This site, on a BFD-like [2Fe-2S]-binding domain-containing protein from Veillonellaceae, asks a binder to handle two kinds of chemistry at once. An extended N-terminal segment and a neighbouring helix offer hydrophobic side chains, while lysines, arginines and glutamates lie close by. Covering the first kind without stranding the charges of the second is the problem.

Target sequence: MEFENNQVPEAILDKLTKVCTCRSITRKTIKEAIFNGAHTFPAVKEATRAGTGACGGKGCGPRIVKLLAELKEQGRI

The starting design, a 91-residue minibinder: SNLLRKVYVGLPLETSEEDLKELLEKLKSPYVKIRKFKTEYNYIFLVIGKEKEAKKAVEKVKKWAKDKGKYSVEEDYDKNGTPLIKVKLIN

Predicted starting complex, target first:
């Protein structure tokens, strides 16, 4: 099956992408917390409750840290 | 209405190629265009058609998920009312 390079608008991709499966938390929700001032993983965790489910943050922790780093590198935070 | 509508379907990377092909076949019709993307997080099918065909696509995803038994579907919408259909493995 052939796939195109991703051309999905960022806002739609953010809503489609779950960062924390246990809490069903999307990339959109994480980015909202970050832009509202949660600039560290513990602050994001407190603001969104990411990583507080049965998974213990194993899947979402690295994803959130990576997203924080990317946004800082891009100058968006 | 003659306006073209979009439906985005997001599927987890754990979705088998067989299940992806089956869903794609159920969504295909002479009245829609389908674009396929793969990201680091998911597969995405973009279905484009008139309003009636877009509504049918949403129902086809729901029926496919129900028939397979191992998928659930969560509906969301963007700011313009575009359906964002999130497929999840049940477990």
């Amino acid at each position: 099956m052939e796939f195109e390079n991703n051309q999905v608008p960022e806002a739609i991709l953010d809503k489609l992408t779950k960062v924390c499966t246990c809490r069903s938390i999307t990339r959109k929700t994480i980015k909202e917390a970050i832009f509202n001032g949660a600039h560290t993983f513990p602050a994001v965790k407190e603001a969104t409750r990411a990583g507080t489910g049965a998974c213990g943050g194993k899947g979402c922790g690295p994803r959130i840290v990576k997203l924080l780093a990317e946004l800082k590198e891009q100058g968006r935070i | 209405s003659n306006l073209l509508r979009k439906v985005y379907v997001g599927l987890p990377l754990e979705t088998s190629e067989e299940d992806l092909k089956e869903l794609l076949e159920k969504l295909k019709s002479p009245y829609v265009k389908i674009r396929k993307f793969k990201t680091e997080y998911n597969y995405i099918f973009l279905v484009i058609g008139k309003e009636k065909e877009a509504k049918k696509a949403v129902e086809k995803v729901k029926k496919w998920a129900k028939d397979k038994g191992k998928y659930s579907v969560e509906e969301d919408y963007d700011k313009n009312g575009t359906p964002l259909i999130k497929v999840k493995l049940i477990n």

Every structure and change in binding described here is predicted, and none is measured. Each trial makes one swap in the parent, the best design so far.

## Trial 1: Ile44Ala

Ile44Ala is predicted to destabilize the complex. From the binder's third strand, isoleucine lies against target Val8 and Leu16, whereas alanine keeps no lasting contact. A methyl group is probably too short to reach this hydrophobic patch, and the starting design remains the parent.

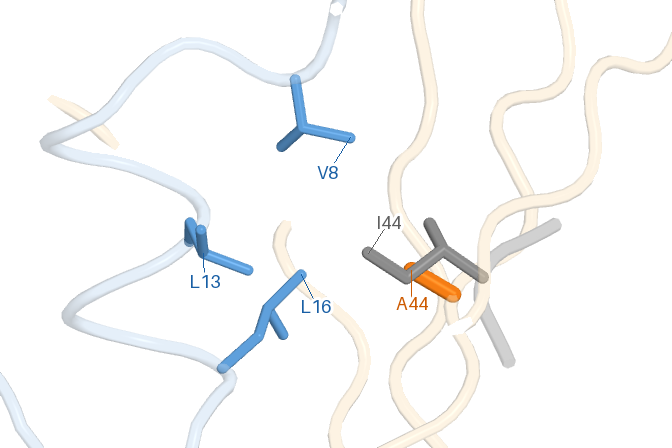
Ile44Ala, with the old side chain gray, the new one orange, and target Val8, Leu13 and Leu16 blue. Throughout, dashed lines are the polar contacts of just the one model drawn; the discussion ignores those that don't recur across predictions.

## Trial 2: Tyr77Glu

Tyr77Glu is predicted to be harmless, though no improvement, and is not kept. Both residues hydrogen-bond to target Lys15 through their own backbone in strand 4, which likely explains why the side chain matters so little.

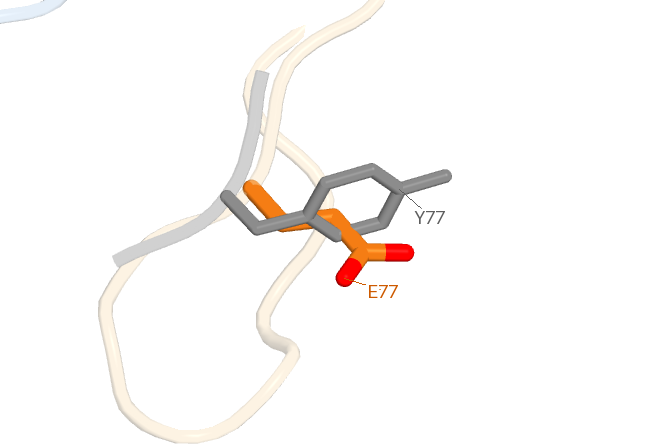
Tyr77Glu, with no target residue near enough to be drawn.

## Trial 3: Glu17Tyr

With Glu17Tyr, computed binding drops steeply. The glutamate, in the binder's first helix, only grazes target Met1, and the variant cannot be placed on the target with any confidence. So faint a contact does not explain so large a loss. The parent stands.

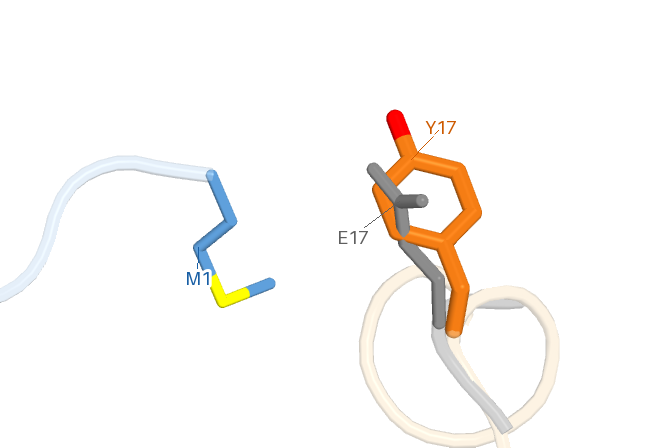
Glu17Tyr laid onto the parent's pose, beside target Met1.

## Trial 4: Lys36Ala

Lys36Ala is predicted to be helpful and gives a new parent. In strand 2, alanine gives up the lysine's contact with target Met1 but retains target Phe3 and the backbone-to-backbone hydrogen bond with target Glu4. Elsewhere, binder Tyr41, Asn42 and Lys86 gain contacts with target Arg27, Thr17 and Lys18, respectively. Shedding a long, charged side chain may let the sheet settle more comfortably.

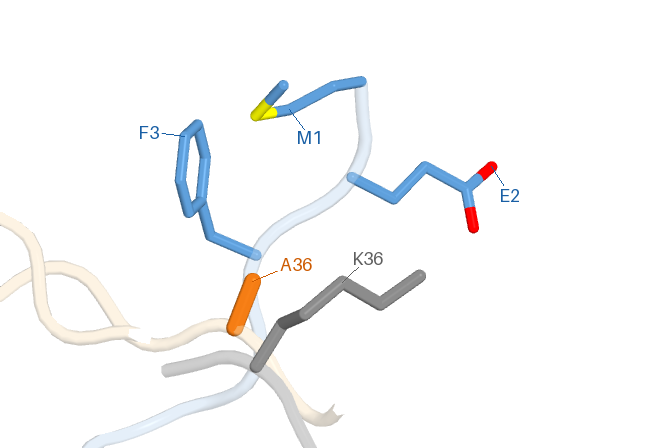
Lys36Ala beside target Met1, Glu2 and Phe3.

## Trial 5: Leu84Phe

By the model, Leu84Phe is less likely to bind, so leucine stays. In strand 5 it touches target Lys15, and the ring adds Ile12 and Leu16. However, binder Tyr8, Arg35 and Phe37 lose their respective contacts with target Val8, Gln7 and Asn6. Despite new contacts elsewhere, the extra bulk seems to shift the interface unfavorably.

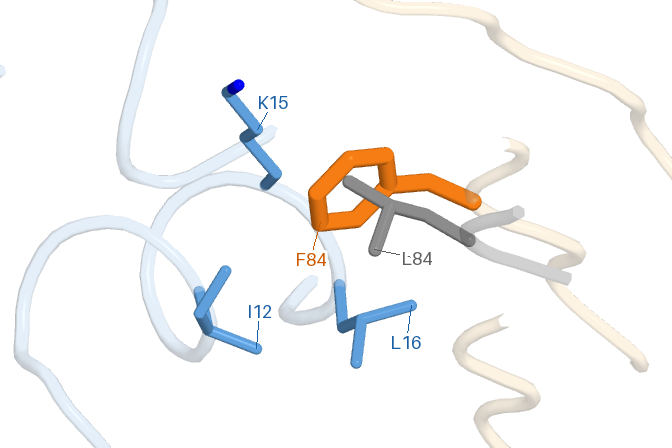
Leu84Phe with target Ile12, Lys15 and Leu16.

## Trial 6: Lys88Glu

Computed binding goes up with Lys88Glu, which is carried forward. The strand 5 lysine hydrogen-bonds to the backbone of target Thr21, while the glutamate rests against target Lys18. No salt bridge appears, but replacing a positive charge with a negative one beside that lysine is a plausible source of the gain.

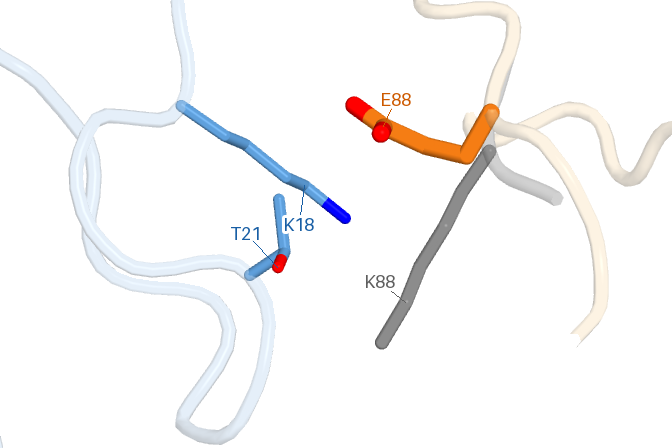
Lys88Glu near target Lys18 and Thr21.

## Trial 7: Glu74Leu

Glu74Leu is predicted to be harmful and is set aside. The glutamate in strand 4 forms a salt bridge with target Lys18, which leucine merely brushes. The loss probably comes from depriving that lysine of its charged partner.

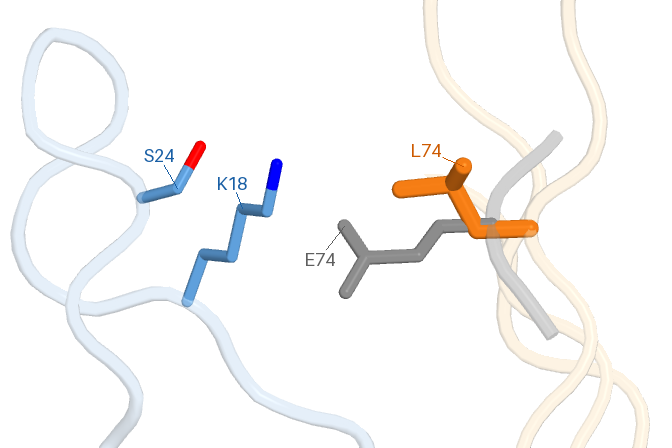
Glu74Leu near target Lys18 and Ser24.

## Trial 8: Thr39Phe

Thr39Phe lowers computed binding, and the parent is unchanged. This loop position trades target Asn6 for the hydrophobic Val8 and Leu13, an attractive exchange on paper. But binder Tyr41 loses its hold on target Arg27, and binder Phe37 loses target Gln7, suggesting that the ring fits at its neighbours' expense.

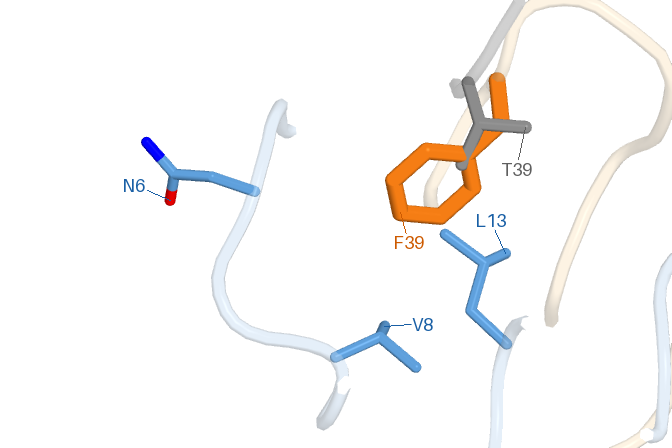
Thr39Phe among target Asn6, Val8 and Leu13.

## Trial 9: Leu20Phe

The model finds Leu20Phe less likely to bind, and it is dropped. From helix 1, phenylalanine keeps the leucine's contact with target Met1 and adds Phe3, but binder Lys21 and Phe45 lose Met1. The larger side chain may crowd the methionine's niche.

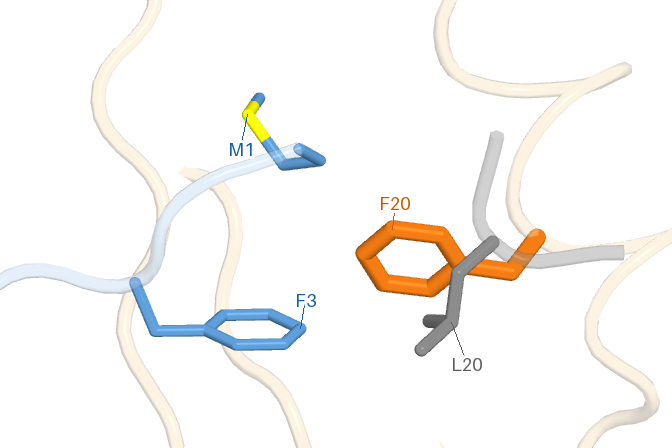
Leu20Phe with target Met1 and Phe3.

## Trial 10: Glu40Gly

Glu40Gly leaves computed binding about level and is not adopted. The loop glutamate forms a salt bridge with target Lys66 but also sits near the like-charged target Glu70. Glycine removes both interactions and hydrogen-bonds to Lys66 through its backbone, so gains and losses may roughly cancel.

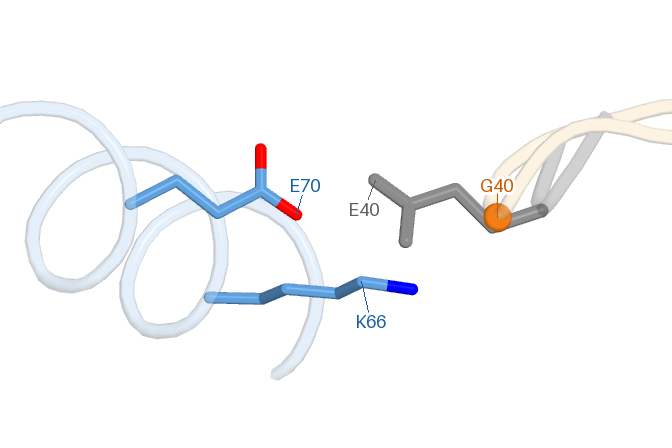
Glu40Gly near target Lys66 and Glu70.

## Trial 11: Tyr43Glu

Tyr43Glu is predicted to destabilize the complex severely, so tyrosine stays. Its ring, on strand 3, lies against target Phe3, whereas glutamate finds no stable partner. Binder Leu20, Lys21 and Leu24 all lose target Met1 as well. Replacing the ring with a charge apparently loosens the hydrophobic seat for the target's N-terminus.

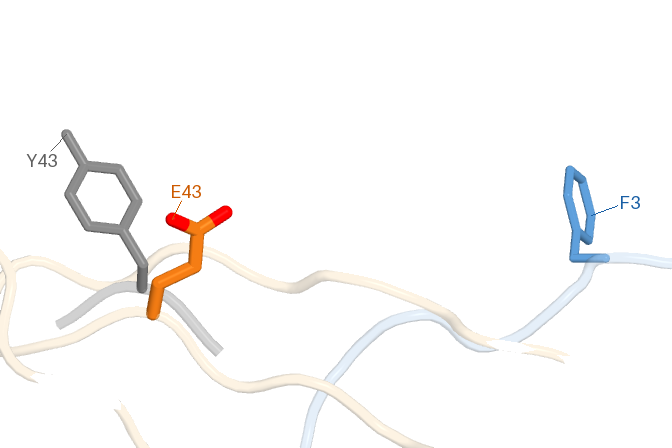
Tyr43Glu beside target Phe3.

## Trial 12: Tyr41Trp

Tyr41Trp is predicted to be neutral, and the parent is retained. The loop tyrosine touches target Thr17 and Arg27 and hydrogen-bonds to the arginine. Tryptophan lacks that bond but spreads further, onto target Val19, Arg63, Lys66 and Leu67. The broader coverage perhaps just repays the missing bond.

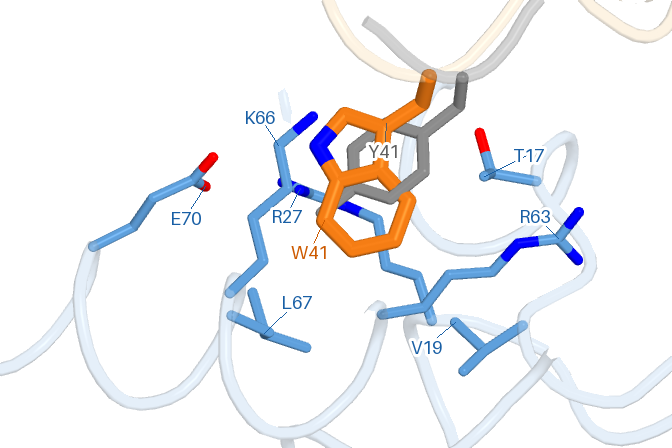
Tyr41Trp amid target Thr17, Val19, Arg27, Arg63, Lys66, Leu67 and Glu70.

## Trial 13: Asp76Glu

Computed binding hardly moves with Asp76Glu, so aspartate remains. Either acid in this strand 4 position forms a salt bridge with target Lys15. The longer one also leans on the lysine, but the shared charge seems to be what counts.

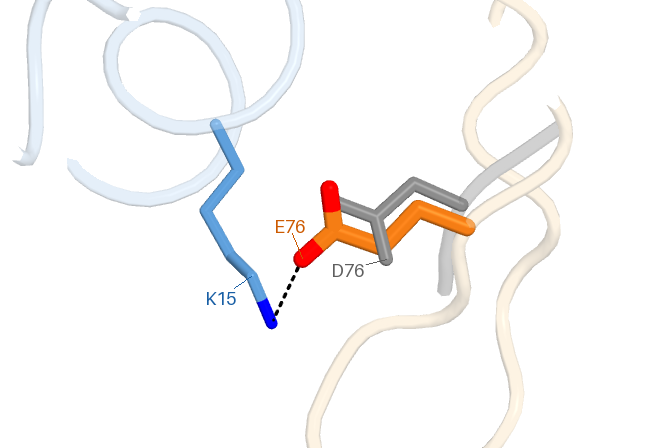
Asp76Glu beside target Lys15.

## Trial 14: Tyr41Gln

Computed binding goes down with Tyr41Gln, which is discarded. Glutamine keeps target Thr17 but loses both the contact and the hydrogen bond with target Arg27. Taken with the tolerated tryptophan, this suggests that the position needs an aromatic face large enough to meet the arginine.

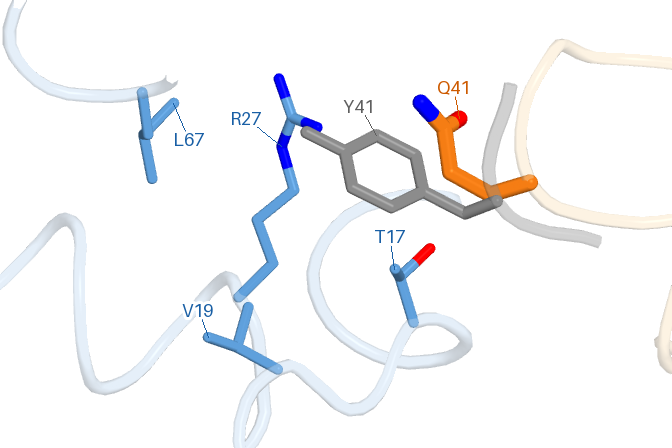
Tyr41Gln with target Thr17, Val19, Arg27 and Leu67.

## Trial 15: Glu74Tyr

Glu74Tyr is predicted to be harmful and is not kept. The salt bridge to target Lys18 disappears, and tyrosine makes no persistent contact in return. Binder Glu88 now pairs with that lysine, evidently without making up the loss. As with leucine, the result points to a need for an acid at position 74.

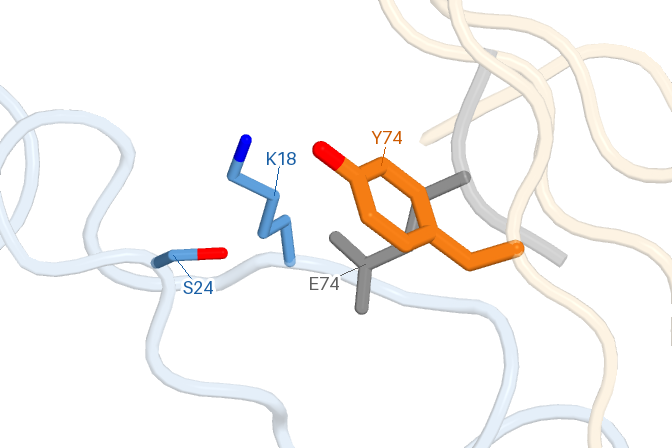
Glu74Tyr near target Lys18 and Ser24.

## Trial 16: Lys86Ile

Lys86Ile is predicted to stabilize the complex and is kept. Both side chains reach from strand 5 to target Leu16 and Lys18, so the explanation probably lies in their chemistry. Isoleucine offers the leucine a hydrophobic surface, removes a positive charge beside the lysine, and is naturally suited to a strand.

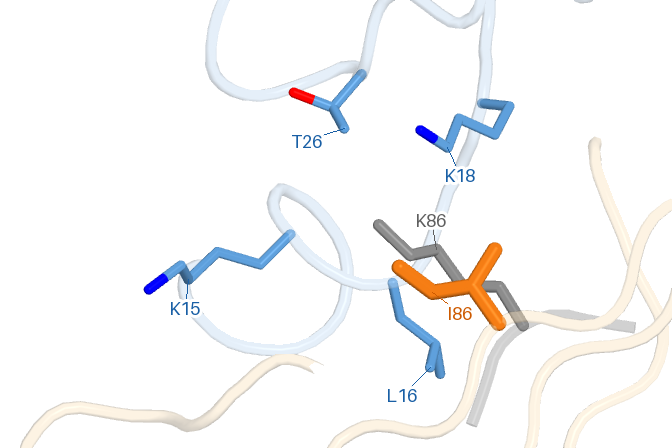
Lys86Ile with target Lys15, Leu16, Lys18 and Thr26.

## What the target wants

The best design carries Lys36Ala/Lys86Ile/Lys88Glu. Its predicted binding is far better than that of the starting design, and its interface is modelled with confidence.

Final sequence: SNLLRKVYVGLPLETSEEDLKELLEKLKSPYVKIRAFKTEYNYIFLVIGKEKEAKKAVEKVKKWAKDKGKYSVEEDYDKNGTPLIIVELIN

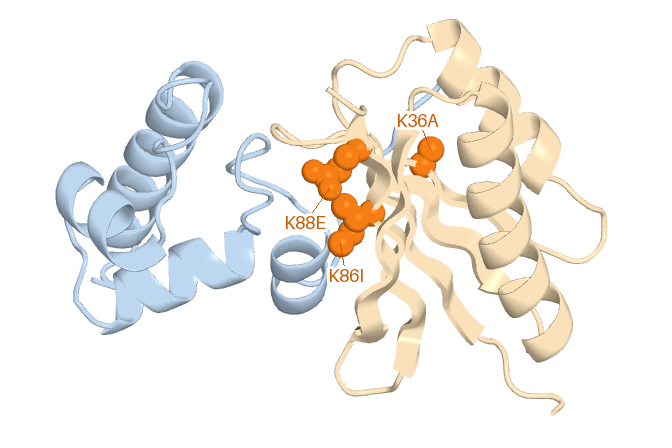
The final complex, target pale blue and binder pale orange, with the side chains that differ from the start as orange spheres.

The predictions favor a hydrophobic seat for the target's N-terminus, with binder Tyr43 against Phe3 and binder Leu20 against Met1. A small residue at binder position 36 suffices to pair backbones with target Glu4. Binder Ile44 covers target Val8 and Leu16, helped by a hydrophobic residue at position 86, and an aromatic ring at position 41 meets target Thr17 and Arg27.

Around target Lys18, the model prefers glutamates at binder positions 74 and 88, while either acid at 76 serves target Lys15. Binder positions 40 and 77 tolerate the swaps tried.

The predictions argue against lysine at binder positions 36, 86 and 88, a short side chain at 44, an acid at 43, and losing the acid at 74. They also disfavor new rings at 17, 20, 39 and 84. At the last three, the ring touches more of the target while other binder residues lose contacts, and computed binding falls.